Biochemist: The starting design is a nanobody against Cmr5, a bacterial CRISPR type III-B protein.

Target: MSLTTRNKLEQGRAAMAYRYAEEGARLSKKKEYKSYVKKMPMMIKVNGLGAAVAFAFSKGAKNGEPSKDTPWGLIYHQLAEWVSTEKQLVSLGQKSFANALTELDSAQYRAVTNEVLALLNWMRRFSEGLIEGESEDI

Nanobody: QVQLVESGGGLVQAGGSLRLSCAASGSTSLIVFVGWYRQAPGKERELVAAILFGEGRTYYADSVKGRFTISRDNAKNTVYLQMNSLKPEDTAVYYCAALALNSPGYYWGQGTQVTVSS

Structure prediction before any mutation:
């Protein structure tokens, strides 16, 4: 893949990440959204993508389903949309995003993991620029 | 490395206009985002307008929509902020900031003062 092609991929990733961060900035709990976007890359690196996404599912759930009105639920849905609809790296069918990840082979799992980390890096950067202050989660 | 230099600030009467420039030098081909921020005394810095280089998409804070326009001149490696219908509340130091591929964080300019008198 050429350097020009890599730059265009990053620019496309950055554009969508800005939209996602702007959605996060409109949440009542926007400071938590910013904090979670900053922390999730390490959660993925330490515990794996599947575990981090399942955690977001659980913490973001209302009535058993991740809600876009919660910080973790919004992040969950944003990652699902990016890798399934926008990048078409994961086919969901009738499965939840969390369950679909369990069916990937090793190469697919690495590719989705790398894509999610690249997106989160941009989401973090834009959240820092769009959302003032820090969440004090004591 | 990216260096940013703002210019075009000054004193203007309410209702007037100013055009700010953010000239970029260094590894400018790696820039993917430029934002204009402002900071008034005693207030936190806020994003007022931004442009994404890949698609040219622009974003504006609600307080400046319809009055400010961000644009880019690729040939000059310069991003502009056209500020129309200025209000005393727009008085601040204006900074441009950029994100580049592989940068650890934002590159910031030194700022330019905008003062809007009644």
């Amino acid at each position: 893949m050429s350097l020009t092609t890599r730059n265009k991929l990053e620019q496309g990733r950055a554009a969508m990440a800005y939209r996602y961060a702007e959605e996060g900035a409109r949440l009542s709990k926007k400071k938590e959204y910013k904090s979670y976007v900053k922390k999730m890359p390490m959660m993925i690196k330490v515990n794996g993508l599947g575990a981090a996404v399942a955690f977001a599912f659980s913490k973001g759930a209302k009535n058993g389903e991740p809600s876009k009105d919660t910080p973790w639920g919004l992040i969950y849905h944003q990652l699902a949309e990016w890798v399934s609809t926008e990048k078409q790296l994961v086919s969901l069918g009738q499965k939840s995003f969390a369950n679909a990840l369990t069916e990937l082979d090793s190469a697919q799992y690495r590719a989705v993991t790398n894509e999610v980390l690249a997106l989160l890096n941009w989401m973090r950067r834009f959240s820092e620029g769009l959302i003032e202050g820090e969440s004090e989660d004591i | 490395q990216v260096q940013l230099v703002e210019s075009g600030g000054g004193l203007v009467q309410a209702g007037g206009s100013l055009r700010l420039s953010c000239a970029a030098s260094g590894s400018t081909s790696l820039i993917v985002f430029v934002g204009w921020y402002r900071q008034a005394p005693g207030k936190e810095r806020e994003l007022v307008a931004a442009i994404l280089f890949g698609e040219g998409r622009t974003y504006y804070a609600d307080s400046v929509k319809g009055r400010f326009t961000i644009s880019r001149d690729n040939a000059k490696n310069t991003v502009y902020l056209q500020m129309n219908s200025l209000k005393p509340e727009d008085t601040a130091v204006y900074y441009c900031a950029a994100l580049a591929l592989n940068s650890p964080g934002y590159y910031w300019g030194q700022g330019t003062q905008v003062t809007v008198s009644s």

How does it sit?

Structural biologist: Against a mostly helical surface. Numbering each chain sequentially, rather than by an antibody scheme, CDR1's Val32 and Phe33 cover target Gln11, Tyr18, Trp122 and Phe126. CDR2 lies around target Tyr18, and CDR3 reaches from target Asn7 to Arg125 and Gly129. Every structure and effect on binding here is a computational prediction, not a measurement.

Biochemist: True or false: Gly56Asn, Tyr59Asp and Asn102Asp together strengthen predicted binding.

Structural biologist: Of the old residues, only Tyr59 makes steady contact, with target Tyr18 and Glu22. True, predicted binding improves, and this becomes the template, the design we build on. Asp59 hydrogen-bonds to target Tyr18, which framework Leu47 now also meets. That may outweigh the like charge of target Glu22 nearby, though no replacement is isolated.

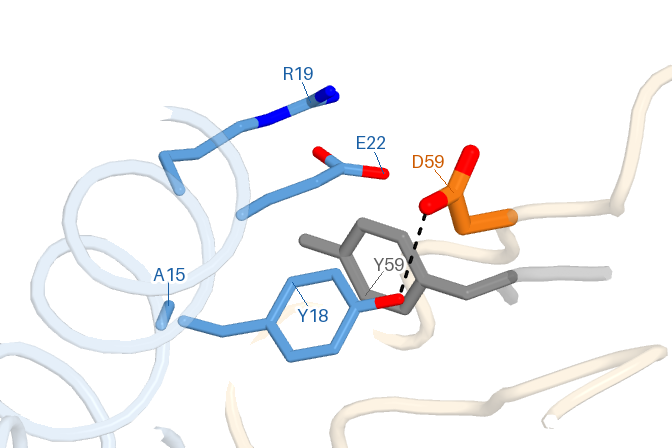
Tyr59Asp near target Tyr18 and Glu22, with the old side chain gray, the new one orange and target residues blue. Here and below, any dashes link polar atoms that lie close in one sampled model; the description keeps to bonds found in a majority of the models.

Biochemist: Rank Leu101Ile against the template: which is predicted to bind more strongly?

Structural biologist: Leu101, in CDR3, rests on target Asn7, Glu10 and Trp122. The variant is predicted stronger and becomes the template. Ile101 keeps the first two contacts, and neighboring Asp102 gains a salt bridge to target Arg6. Branching nearer the backbone may settle the loop.

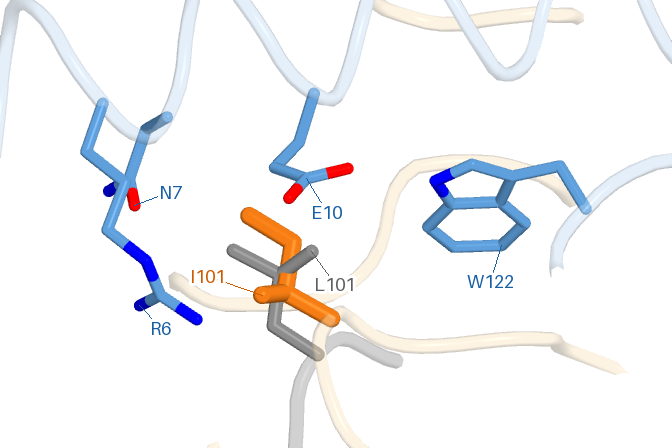
Leu101Ile with target Arg6, Asn7, Glu10 and Trp122.

Biochemist: Is Val32His expected to strengthen binding?

Structural biologist: Val32 nestles against target Gln11, Ala14 and Trp122. No, it is predicted to weaken it, so valine stays. His32 loses target Ala14; a polar ring probably suits this partly hydrophobic patch less well.

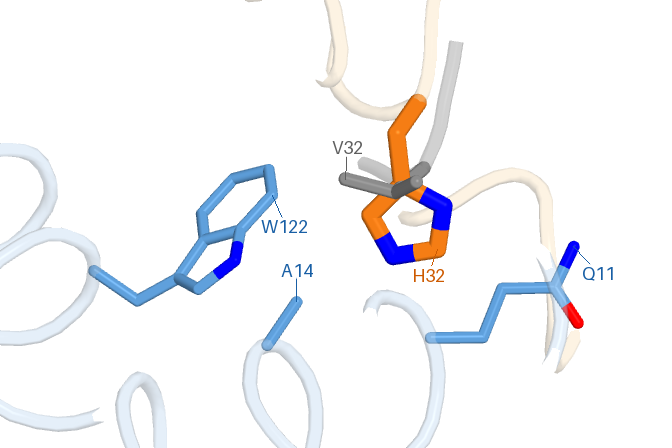
Val32His with target Gln11, Ala14 and Trp122.

Biochemist: I'm deciding whether to order the Ala50Val, Gly54Thr, Ser103Glu design. Is it expected to bind better or worse?

Structural biologist: In CDR2, Ala50 grazes target Tyr18 and Gly54 grazes target Gln11; Ser103's backbone hydrogen-bonds to target Arg125. Neither, it's predicted about the same, and the template stands. Val50 and Thr54 make fuller contact and Glu103 keeps the bond, but Val32 loses target Gln11 and Ala14, perhaps cancelling the gains.

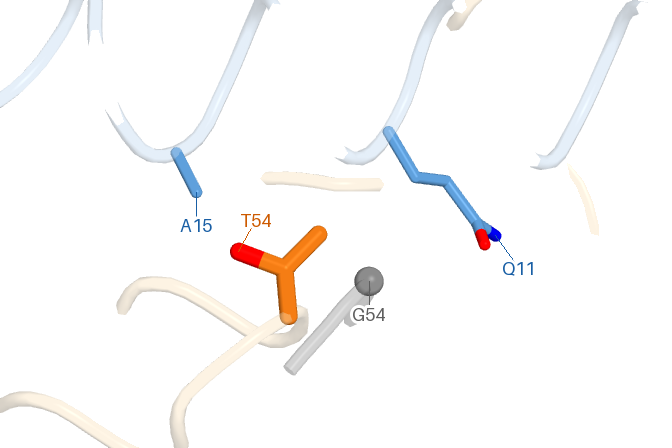
Gly54Thr with target Gln11 and Ala15.

Biochemist: Is a design with Val32Met, Asp59Asn and Pro104Phe predicted to bind more tightly or more loosely?

Structural biologist: Val32 meets target Gln11, Ala14 and Trp122, Asp59 bonds to target Tyr18, and Pro104 brushes target Arg124. Neither; it is expected to bind about as well, so nothing carries forward. Met32 covers the same patch, Asn59 hydrogen-bonds to target Tyr18 and Glu22, and Phe104 stays peripheral. The important interactions seem preserved.

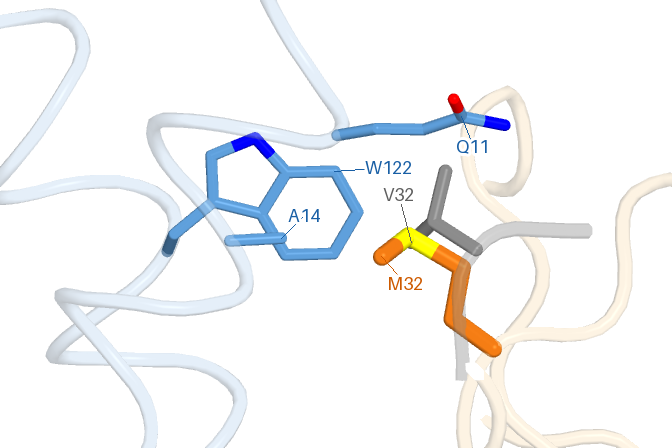
Val32Met with target Gln11, Ala14 and Trp122.

Biochemist: Would Ser29Val with Phe53Leu be expected to bind better or worse?

Structural biologist: Ser29, in CDR1, skims target Asn7, and Phe53, in CDR2, has no lasting contact. Far better, by prediction, making this the template. Neither new side chain holds the target, but Leu30 now meets target Asn7, and framework Tyr37 hydrogen-bonds to target Gly129's backbone. The loops may sit differently, though the contacts don't explain so large a gain.

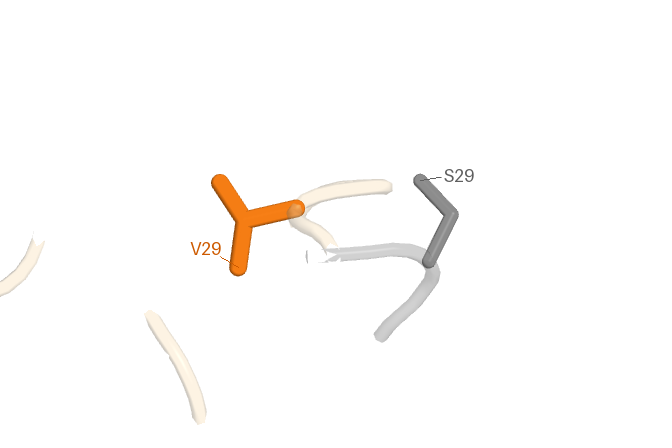
Ser29Val, with the old binder laid onto the new pose and no target residue close enough to draw.

Biochemist: True or false: Phe33Tyr, Asp59His and Tyr106Ala strengthen computed binding.

Structural biologist: Phe33 lies against target Tyr18 and Phe126, and Asp59 bonds to that tyrosine. CDR3's Tyr106 covers target Arg125 and Gly129, hydrogen-bonding to the arginine's backbone. False; predicted binding gets far weaker. Tyr33 keeps its partners, but His59 shifts to target Leu130 and Ala106 loses contact. Either lost hydrogen bond could contribute.

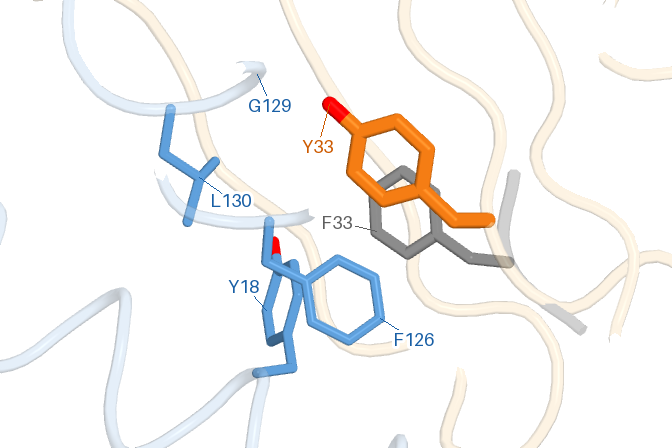
Phe33Tyr with target Tyr18, Phe126, Gly129 and Leu130.

Biochemist: Which is expected to bind more strongly, the template or a design with Asp59Tyr, Ile101Leu and Tyr106Phe?

Structural biologist: Asp59 bonds to target Tyr18, Ile101 meets target Asn7 and Glu10, and Tyr106 bonds to target Arg125. The template is predicted much stronger. Tyr59 bonds to target Glu22 instead, Leu101 regains target Trp122, and Phe106 lacks the bonding hydroxyl. That loss and the reversal of two earlier replacements probably add up.

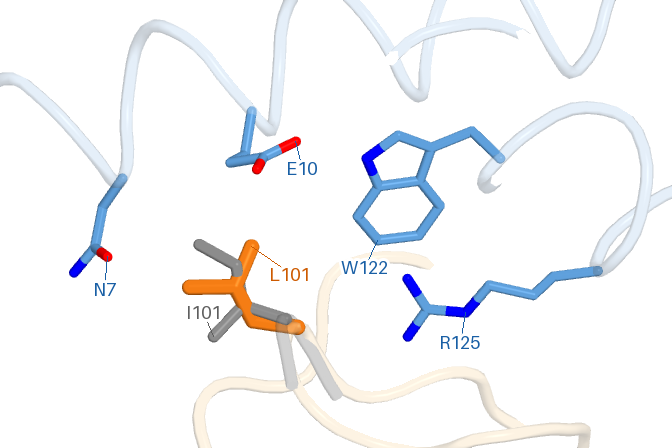
Ile101Leu with target Asn7, Glu10, Trp122 and Arg125.

Biochemist: Are Leu30His, Val32Leu and Tyr106Glu predicted to strengthen binding?

Structural biologist: Leu30 touches target Asn7, Val32 target Gln11 and Trp122, and Tyr106 target Arg125 and Gly129. No, they are expected to weaken it greatly. His30 hardly reaches its partner, Leu32 keeps only the tryptophan, and Glu106 disengages, so the cost may be spread across both loops.

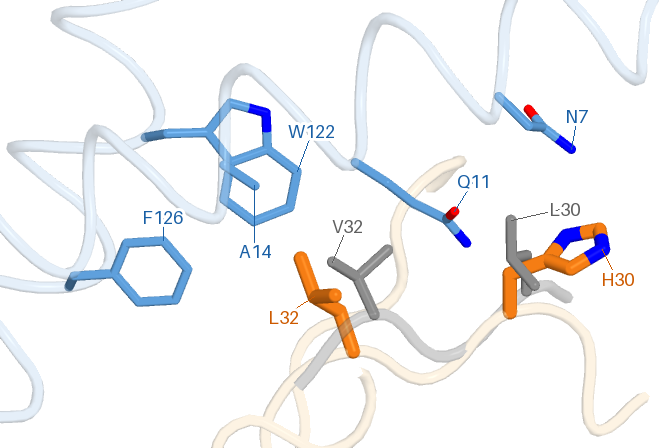
Val32Leu and Leu30His with target Asn7, Gln11 and Trp122.

Biochemist: Suppose I order Ser103Gly. Is its predicted binding better or worse?

Structural biologist: Ser103 bonds to target Arg125 through its backbone. Neither, computed binding is about the same, and serine stays. Gly103 makes the same bond, suggesting the side chain is dispensable.

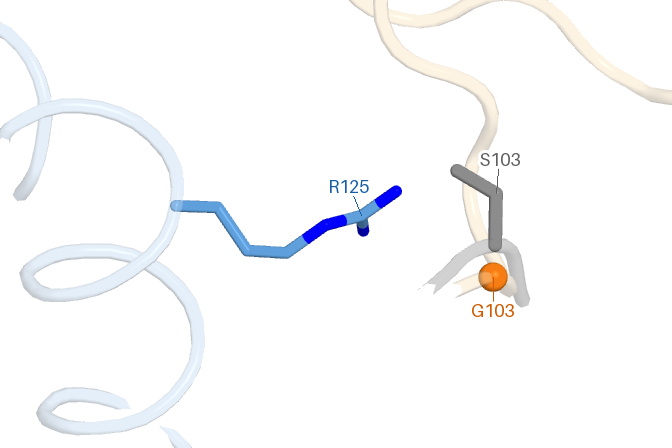
Ser103Gly with target Arg125.

Biochemist: Is Leu30Arg with Val32Leu expected to bind more tightly or more loosely?

Structural biologist: Leu30 leans on target Asn7, and Val32 on target Gln11 and Trp122. Much more loosely, the prediction says. Both new residues keep those partners, so the contacts don't explain the drop.

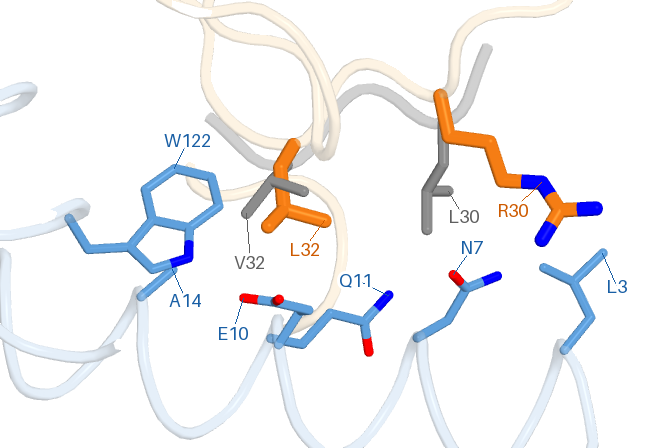
Val32Leu and Leu30Arg with target Asn7, Gln11 and Trp122.

Biochemist: Would Leu99Phe with Tyr106Ile be predicted to bind better or worse?

Structural biologist: Leu99, in CDR3, sits among target Trp122, Arg125 and Phe126, and Tyr106 bonds to that arginine. Far worse than the template, as modelled. Phe99 loses the tryptophan, and Ile106 touches only target Glu128. Both shapes may fit this helix poorly.

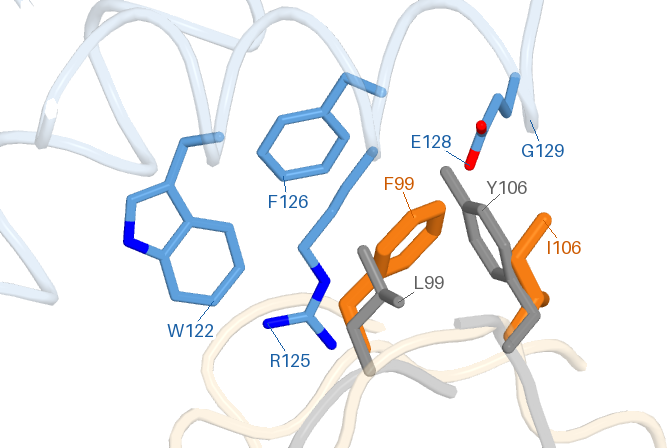
Leu99Phe and Tyr106Ile with target Trp122, Arg125, Phe126 and Glu128.

Biochemist: True or false: Phe33Leu with Asp59His strengthens modelled binding.

Structural biologist: Both old residues engage target Tyr18, and Phe33 also meets target Phe126. False; predicted binding falls sharply. Leu33 keeps both partners, but His59 again trades the tyrosine for target Leu130, and Leu47 leaves the tyrosine too. Losing that cluster is a plausible cause.

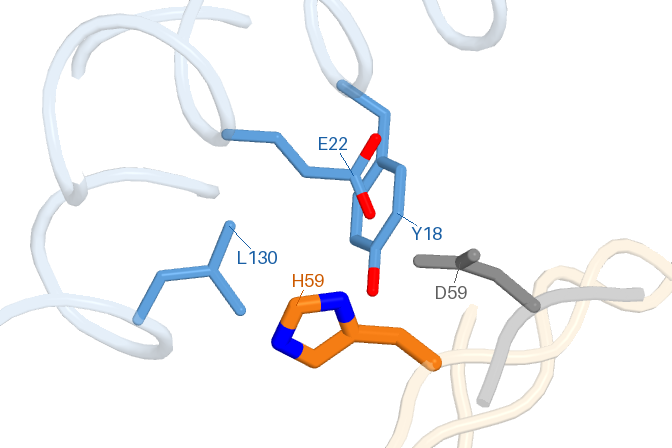
Asp59His with target Tyr18, Glu22 and Leu130.

Biochemist: Rank the Leu30Phe, Asp59Gln, Ser103Tyr design against the template.

Structural biologist: The old residues contact target Asn7, Tyr18 and Arg125, respectively. The template is predicted to bind far more strongly. Phe30 and Tyr103 keep their contacts, while Gln59 hydrogen-bonds to target Glu22 instead of Tyr18. Glutamine may be too long, though either new ring could also hurt.

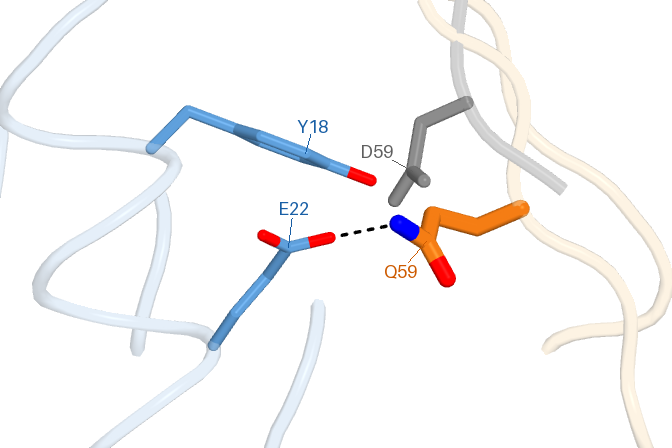
Asp59Gln with target Tyr18 and Glu22.

Biochemist: Is Phe33Asn with Ala100Pro predicted to strengthen binding?

Structural biologist: Phe33 presses against target Tyr18 and Phe126; Ala100 just brushes target Trp122 and Arg125. No, it is expected to weaken it severely. The nanobody can't be placed reliably, so its new contacts are unknown. Asparagine may sacrifice aromatic packing, and proline may distort CDR3.

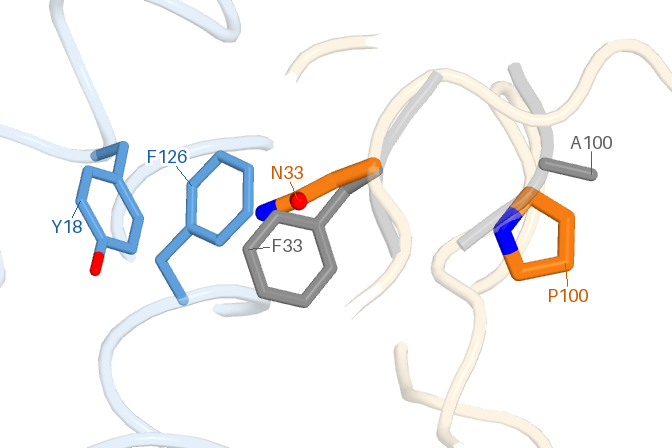
Phe33Asn and Ala100Pro laid onto the earlier design's pose, with target Tyr18 and Phe126.

Biochemist: If I order Leu52Ile, Asp59Tyr and Ile101Leu together, is the expected binding better or worse?

Structural biologist: Leu52 covers target Ala15 and Tyr18, Asp59 bonds to that tyrosine, and Ile101 meets target Asn7 and Glu10. Worse; predicted binding drops steeply. The pose is too uncertain to interpret, but restoring Tyr59 and Leu101 plausibly undoes earlier gains.

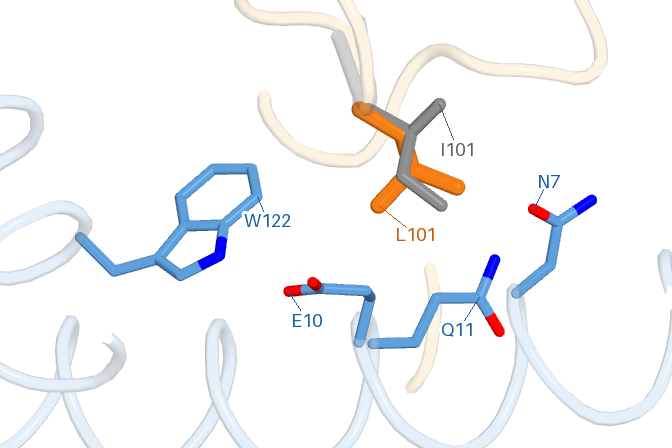
Ile101Leu with target Asn7, Glu10, Gln11 and Trp122.

Biochemist: Do Asp59Val, Asp102Thr and Tyr106Phe make predicted binding tighter or looser?

Structural biologist: Asp59 bonds to target Tyr18, and Tyr106 to target Arg125, which Asp102 only grazes in this template. Far looser, as computed. Thr102 has no stable contact. Val59 and Phe106 still touch the target but cannot make those hydrogen bonds, suggesting packing alone is insufficient.

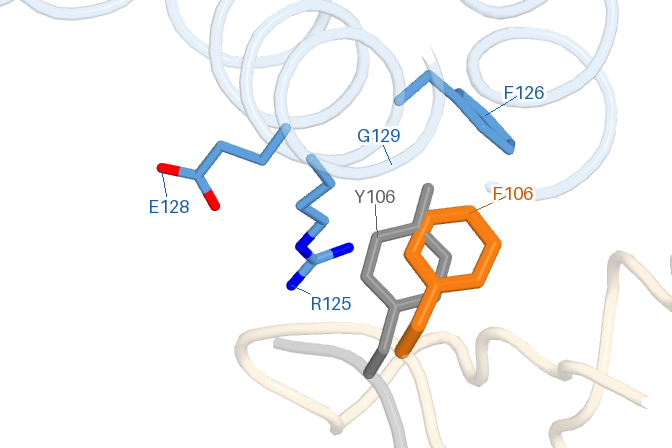
Tyr106Phe with target Arg125, Phe126, Glu128 and Gly129.

Biochemist: Would Leu53Phe with Tyr106His be expected to bind better or worse?

Structural biologist: Leu53 has no regular partner, while Tyr106 holds target Arg125 and Gly129. Worse than the template, by prediction. Phe53 skims target Gln11, His106 scarcely reaches the tyrosine's partners, and Tyr37 loses its bond to target Gly129. Histidine is probably too short, though restoring Phe53 may also cost something.

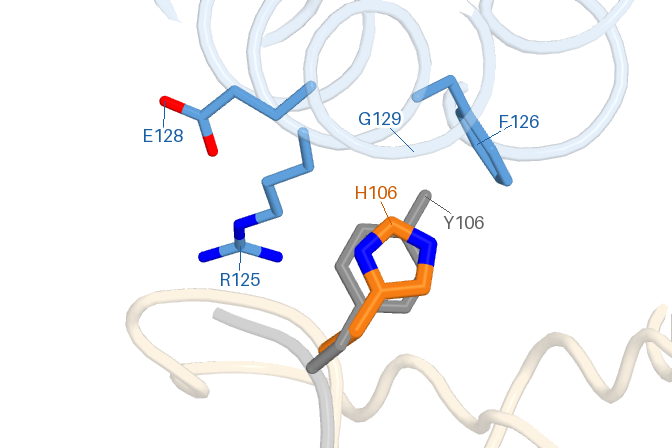
Tyr106His with target Arg125, Phe126, Glu128 and Gly129.

Biochemist: Which design is best overall?

Structural biologist: The one carrying Ser29Val, Phe53Leu, Gly56Asn, Tyr59Asp, Leu101Ile and Asn102Asp. It is predicted to bind far better than the start, with a confidently modelled interface.

Its sequence: QVQLVESGGGLVQAGGSLRLSCAASGSTVLIVFVGWYRQAPGKERELVAAILLGENRTDYADSVKGRFTISRDNAKNTVYLQMNSLKPEDTAVYYCAALAIDSPGYYWGQGTQVTVSS

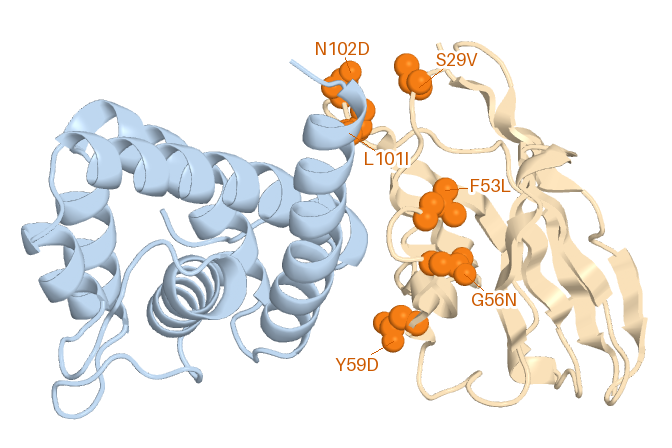
The whole final complex, target pale blue and binder pale orange, with side chains that differ from the start as orange spheres.

Biochemist: So what does this target want from a binder?

Structural biologist: The predictions favor hydrophobic cover for target Tyr18, Trp122 and Phe126, supplied by the binder's Val32, Phe33, Leu47, Leu52 and Leu99. They favor a short polar residue at binder position 59, aspartate or perhaps asparagine, hydrogen-bonding to target Tyr18, and tyrosine at 106, whose hydroxyl reaches target Arg125's backbone. Isoleucine is preferred to leucine at 101, and Val29 with Leu53 seems to help indirectly. Position 103 works through its backbone and tolerates glycine.

They argue against histidine at 32, long, bulky or nonpolar residues at 59, and replacing Tyr106. Designs altering Leu30, Phe33, Leu52 or Leu99, or putting leucine at 32, also fare poorly. Apart from Val32His, these warnings come from combined replacements, so individual blame is uncertain. Above all, the predictions favor covering the target's aromatic patch while keeping the hydrogen bonds on either side of it.